User: The target is cobalamin biosynthesis protein CbiX from Pseudomonadota.

Target sequence: MKALLLIVHGSRKASSTTEIAQLAKNIAKQSHDFNHVRHSFLELAQPKVDAAIEELVLLGCQEIVLMPYFLAQGFHVAQDLPEILTQAQSAHGQVNFKLLKHFGAAQQMPHWILEYVAGENV

Starting minibinder: RSDAEIDREYDILQRGYDKGLEAKAQGNSPFDVEDNNGKVVVTIAPDEVANARAMLRKMLEAMAAQ

Modelled complex:
């Protein structure tokens, strides 16, 4: 069983939390490769990353892809993500974790931006 | 799973996380988690509010029993 976990900075605004939850649900509905898709927050909102990982492990996930869902990554966050991965691997040695680069660092991001802009007729 | 089952699972879990945060701030008050129709799926006891793993396990087991 394979899972995708979105990792978001976090916000106290309910509209932002609702928007991220809806994105994760929509990915889950469209995906053929992930049995579960969830979101999590580094701070301010629930669930936190460790709680969301625990959920996915209890659901029987043996592979968890960690996807940092932000466009830019500050120095402090760059240190926190590898530590989150190390702690998760230590707590759940039977699970294969893969931490991706943050979404804004994807090599195809310029291509995706141009496709998005073209789709908006601009 | 169907789109409706995905929505139900997600919404129950999110309500549990949100109510758990509030209950913890209120001294680990017990609370009910409801489905989208307002039916109580599970009741979280004070010791389960204080223990995030216990709360999560109880919610997941209750959803699997539905």

Advisor: Every structure and outcome here is a computed prediction, with nothing measured in a lab.

User: The binder's Asp3 rests against target Lys29, and its Asp7 forms a salt bridge with that lysine. What do p.Asp3Ser and p.Asp7Leu do together?

Advisor: Predicted binding is reduced, and the binder cannot be placed reliably. Removing two negative charges beside a lysine may be the cause, though the edits cannot be judged separately.

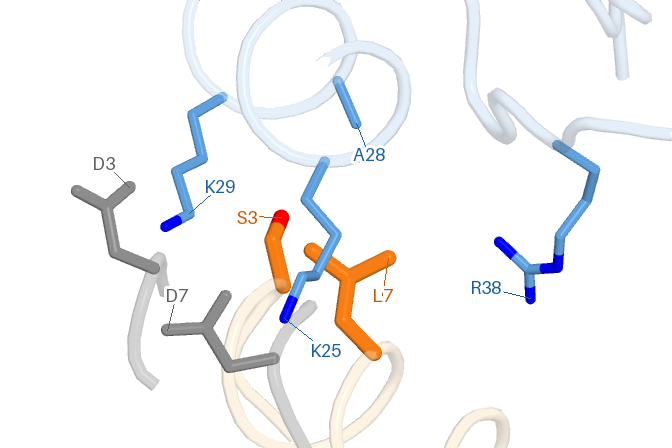
Edits p.Asp3Ser and p.Asp7Leu near target Lys25 and Lys29, with old side chains gray, new ones orange and target residues blue. Only one of the repeated predictions is pictured each time, with dashes for its possible hydrogen bonds; the text goes by what most predictions agree on, which may be fewer bonds.

User: What about p.Tyr17Met? This tyrosine in the binder's first helix touches target Pro47 and hydrogen-bonds to Glu55.

Advisor: The design is a poorer predicted binder than the start, with an uncertain position. Methionine probably cannot replace the flat ring and its hydroxyl.

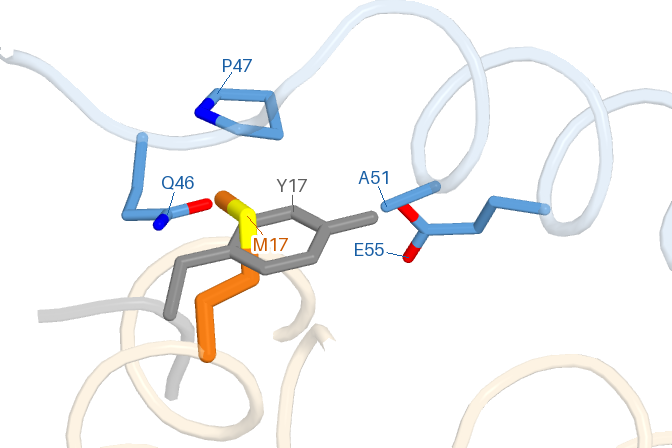
Edit p.Tyr17Met beside target Pro47 and Glu55.

User: How does p.Asp7Glu fare, at the salt bridge to target Lys29?

Advisor: It is predicted to diminish binding, and no dependable arrangement emerges. Since the charge is kept, side-chain length may matter here.

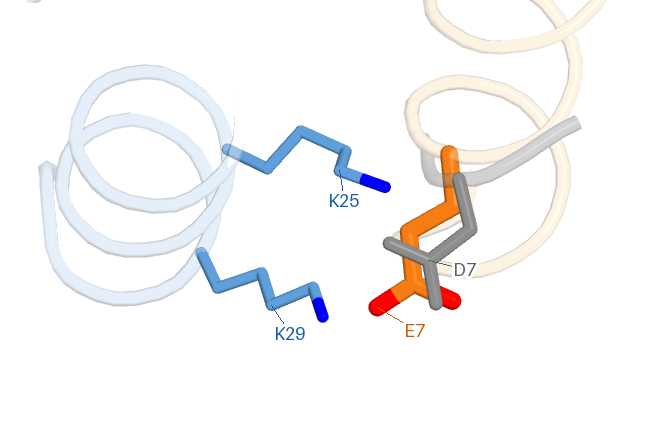
Edit p.Asp7Glu with target Lys25 and Lys29.

User: And p.Asp3Ala with p.Leu13Ala? The aspartate touches target Lys29, and the leucine lies against target Arg38 and Glu55.

Advisor: Predicted binding is reduced, so the start remains the current lead. The new contacts are uncertain, but either alanine could be too short to reach the target.

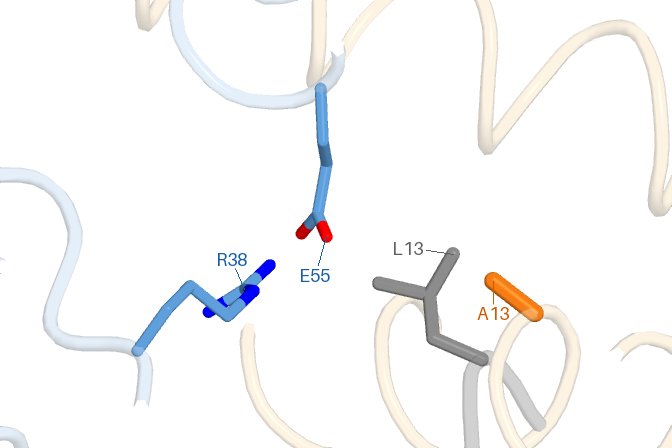
Edit p.Leu13Ala near target Arg38 and Glu55.

User: Binder Leu21, in the first helix, only grazes target Gln46. What happens with p.Leu21Ala?

Advisor: Predicted binding is greatly improved, and this design becomes the current lead. Ala21 settles against target Gln46, while binder Ile6 gains contact with target Lys25. The smaller side chain may let the helix sit more snugly.

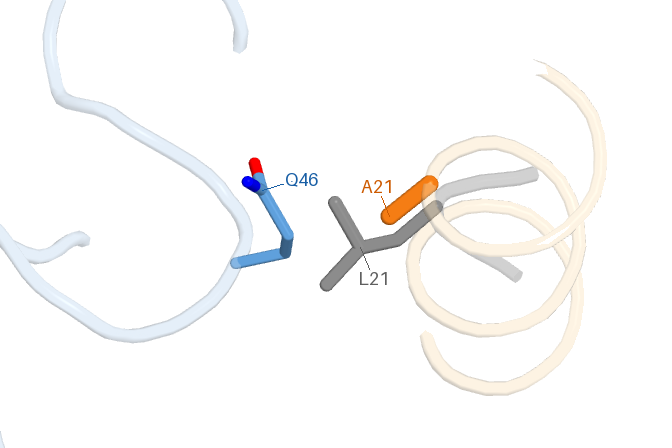
Edit p.Leu21Ala next to target Gln46.

User: What does p.Ala45Ser do, in a binder loop with no consistent target contact?

Advisor: It leaves predicted binding essentially unchanged and is not kept. Serine finds no lasting partner on the target either, which likely explains why.

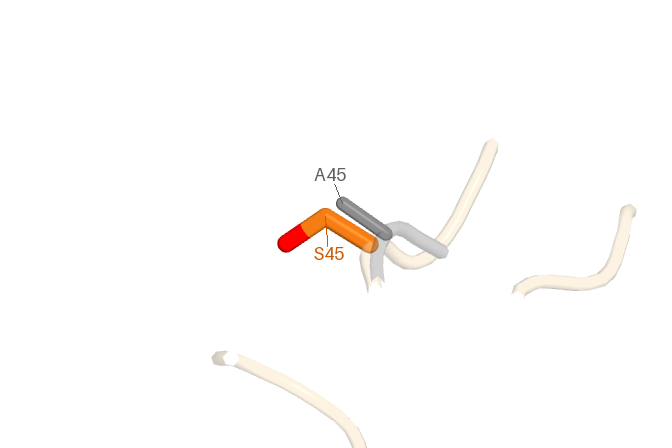
Edit p.Ala45Ser, with no target residue near enough to show.

User: How about p.Asn37Ser with p.Leu56Ile? The asparagine is in a loop without regular target contact, and the leucine, in the third helix, touches target Glu54 and Glu55.

Advisor: This is a much poorer predicted binder than the current lead. It has no trustworthy placement, and the contacts do not explain so large a loss.

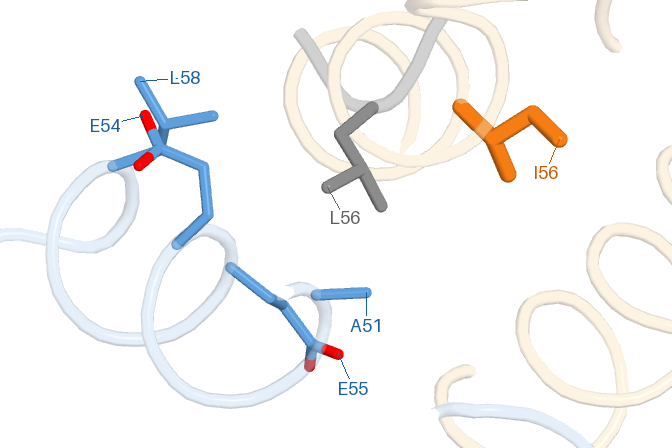
Edit p.Leu56Ile near target Glu54, Glu55 and Leu58.

User: Binder Asp7 and Asp11 form salt bridges with target Lys29 and Lys25, respectively. What follows from p.Asp7Glu plus p.Asp11Ala?

Advisor: Predicted binding is sharply reduced, leaving the binder's position unresolved. Lengthening one acid and removing the other plausibly disturbs both charge pairs.

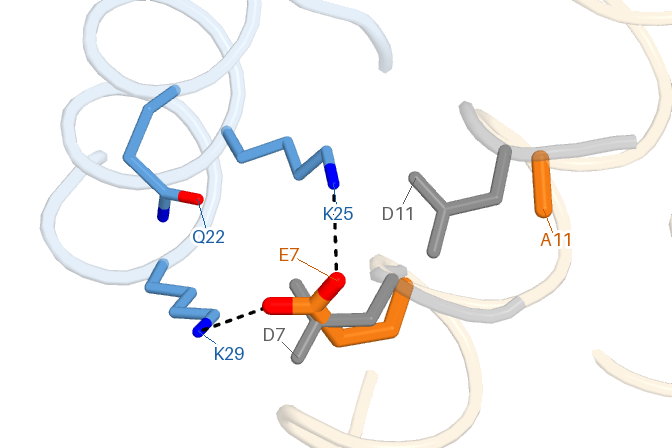
Edits p.Asp7Glu and p.Asp11Ala beside target Lys25 and Lys29.

User: Suppose p.Leu56Ile comes with p.Met63Ile. The leucine meets target Glu54 and Glu55, while the methionine, further along that helix, has no persistent target contact.

Advisor: The pair is predicted to boost binding, and both edits join the current lead. Ile56 keeps the leucine's contacts and adds target Ala51 and Leu58, while Ile63 stays unengaged. Binder Arg57 also reaches target Leu58, though binder Ile6 loses target Lys25. Broader packing at position 56 may help, but neither edit is tested alone. The earlier loss with p.Leu56Ile now seems to involve p.Asn37Ser.

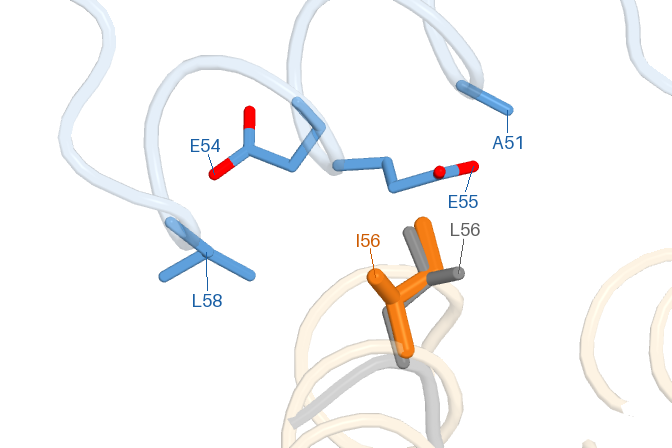
Edit p.Leu56Ile among target Ala51, Glu54, Glu55 and Leu58.

User: What of p.Gln14Leu with p.Ala50Pro? The glutamine hydrogen-bonds to target His39 and the Gln46 backbone, and the alanine, in the second helix, makes no stable target contact.

Advisor: Together they are predicted to diminish binding greatly, and the modelled complex is unreliable. Leucine's side chain cannot form those bonds, and proline can break a helix, so either could be responsible.

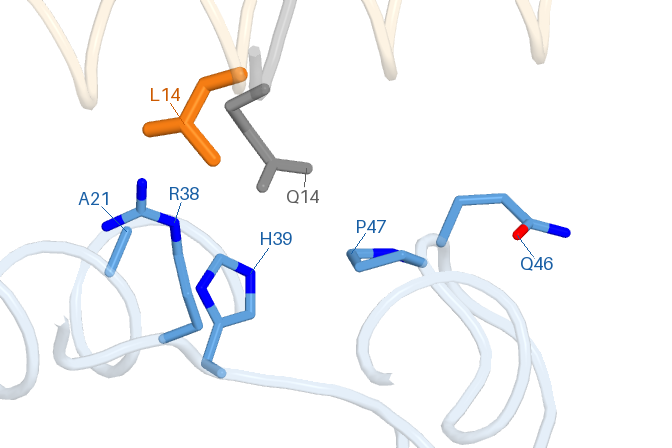
Edit p.Gln14Leu near target His39 and Gln46.

User: Binder Tyr17 still touches target Pro47 and bonds to Glu55. How does p.Tyr17Leu do?

Advisor: The result is a far poorer predicted binder with no clear docking position. As with methionine, hydrophobic character alone appears insufficient.

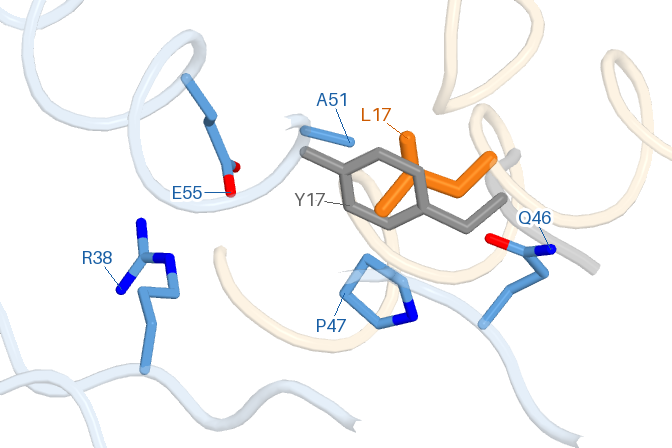
Edit p.Tyr17Leu with target Arg38, Pro47 and Glu55.

User: Binder Ile6 contacts target Ala28 and Lys29, and binder Leu60 contacts target Glu55, Leu58 and Leu59. What about p.Ile6Phe with p.Leu60Tyr?

Advisor: Predicted binding is reduced. Phe6 adds target Lys25, and Tyr60 hydrogen-bonds to target Arg38 and Glu55 but leaves Leu58. Binder Arg1, Tyr10 and Leu13 lose contacts with the target's Asn35 backbone, Ala24 and Glu55, respectively. One or both rings may nudge the binder out of place.

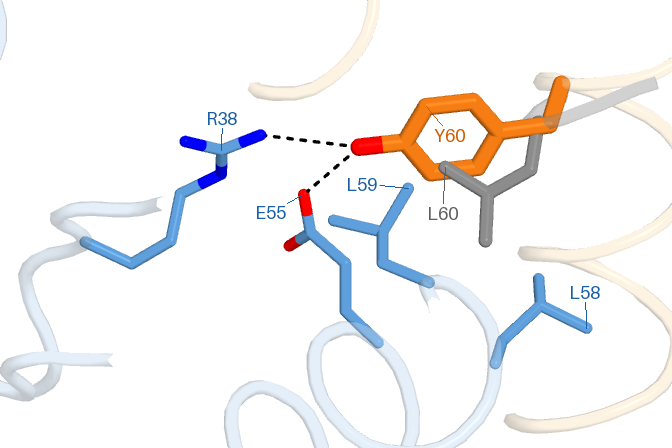
Edit p.Leu60Tyr among target Arg38, Glu55, Leu58 and Leu59.

User: And p.Ala52Glu with p.Arg53Lys, in the third helix? The alanine has no regular target partner, while the arginine lies against target Glu54 in a salt bridge.

Advisor: This is a better predicted binder and becomes the current lead. Lys53 preserves the bridge, and Glu52 touches target Ala51 despite the like charge of nearby Asp50. Target Arg38 gains a hydrogen bond from binder Tyr10 and packing from binder Tyr17. A closer fit may outweigh the repulsion, though each edit's share is unknown.

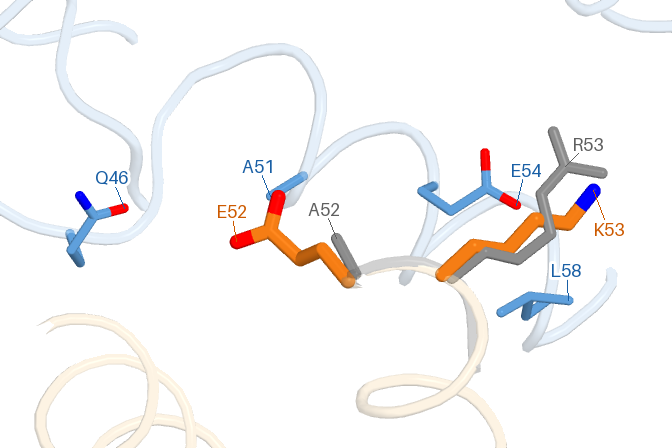
Edits p.Ala52Glu and p.Arg53Lys near target Ala51 and Glu54.

User: What do p.Asp7Tyr and p.Tyr17Arg do? The aspartate pairs with target Lys29, and the tyrosine now contacts target Arg38, Pro47 and Glu55.

Advisor: Predicted binding is greatly reduced, and no new contacts can be trusted. Position 7 loses its charge, and Arg17 might be repelled by target Arg38.

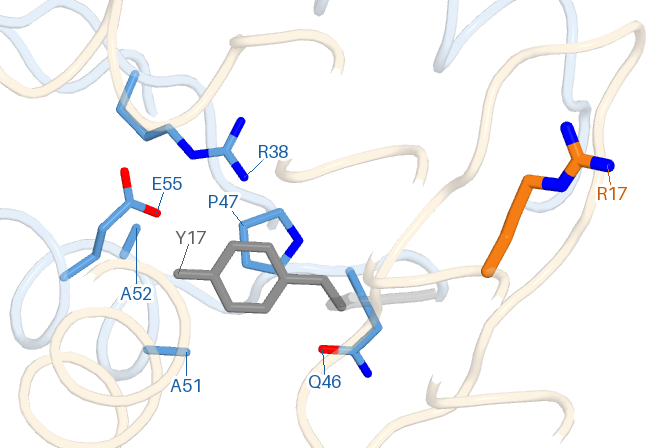
Edit p.Tyr17Arg beside target Arg38, Pro47 and Glu55.

User: Binder Tyr10 lies across target Ala21, Ala24 and Lys25, and both touches and hydrogen-bonds to Arg38 and His39. Binder Tyr17 bonds to target Glu55. What happens with p.Tyr10Phe plus p.Tyr17Phe?

Advisor: Removing both hydroxyls is predicted to diminish binding. Phe10 stays packed, trading target Ala21 for Ala28, while Phe17 retains only target Pro47. Target Arg38 loses a bond to binder Gln14, pairs with binder Glu9 and sits near the like-charged binder Arg1. Lost hydrogen bonds at either edited position could account for the decline.

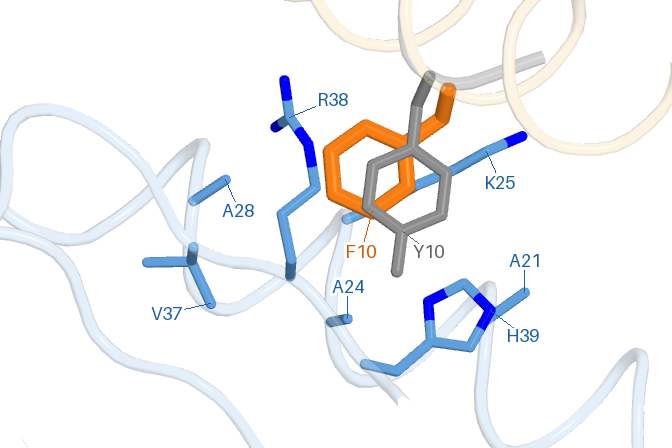
Edit p.Tyr10Phe among target Ala24, Lys25, Arg38 and His39.

User: How about p.Tyr10Ile alone, replacing that same tyrosine bonded to target Arg38 and His39?

Advisor: Predicted binding is about unchanged, so the current lead stays. Ile10 touches only target Lys25 and Arg38. That arginine again swaps binder Gln14 for Glu9, near Arg1, and binder Tyr17 loses some packing. The new salt bridge may compensate. Tyr10's hydrogen bonds thus look dispensable, which suggests, without proving, that p.Tyr17Phe drives the previous loss.

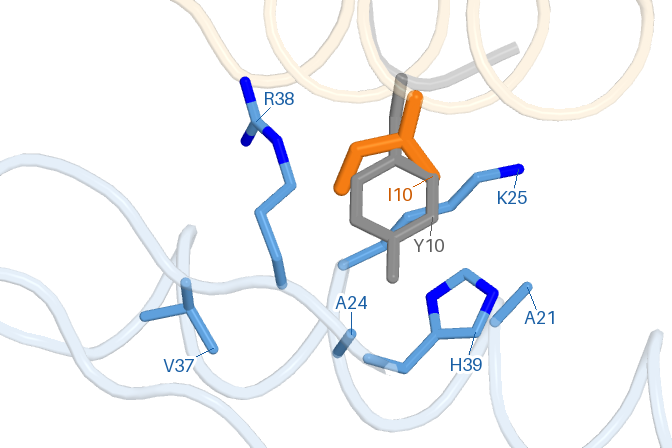
Edit p.Tyr10Ile near target Lys25, Arg38 and His39.

User: Which design comes out best overall?

Advisor: The one carrying p.Leu21Ala, p.Ala52Glu, p.Arg53Lys, p.Leu56Ile and p.Met63Ile is a far better predicted binder than the start, with a confidently modelled interface.

Its sequence: RSDAEIDREYDILQRGYDKGAEAKAQGNSPFDVEDNNGKVVVTIAPDEVANEKAMIRKMLEAIAAQ

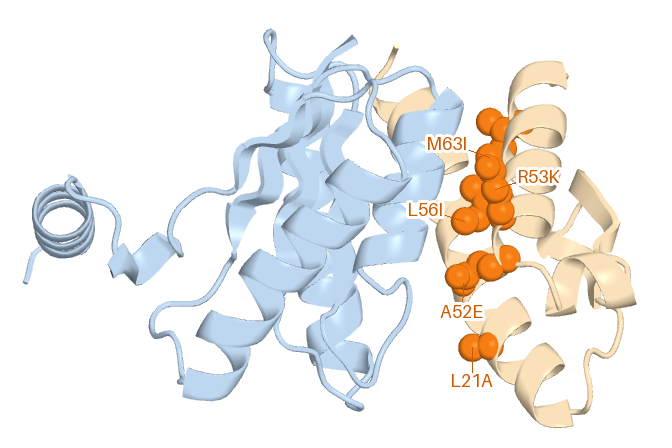
The whole complex, with the target pale blue, the binder pale orange and side chains that differ from the start as orange spheres.

User: What does this target want from a binder?

Advisor: On the binder's first helix, the predictions favor aspartate at 7 facing target Lys29, tyrosine at 17 against target Pro47 and Glu55, and a small alanine at 21 beside target Gln46. Single edits support each. Binder Asp11, Leu13 and Gln14 seem worth keeping for charge pairing, packing and hydrogen bonding, respectively, though that evidence comes from paired edits. Position 10 accepts tyrosine or isoleucine.

On the third helix, the favored design has glutamate at 52 touching target Ala51, a positive charge at 53 for target Glu54, and aliphatic side chains at 56 and 60 against the target's Glu55, Leu58 and Leu59 patch.

The predictions argue against lengthening binder Asp7 or replacing Tyr17. Less certainly, they disfavor removing the first helix's lysine-facing acids, placing aromatic rings at both 6 and 60, and introducing serine at 37 or proline at 50.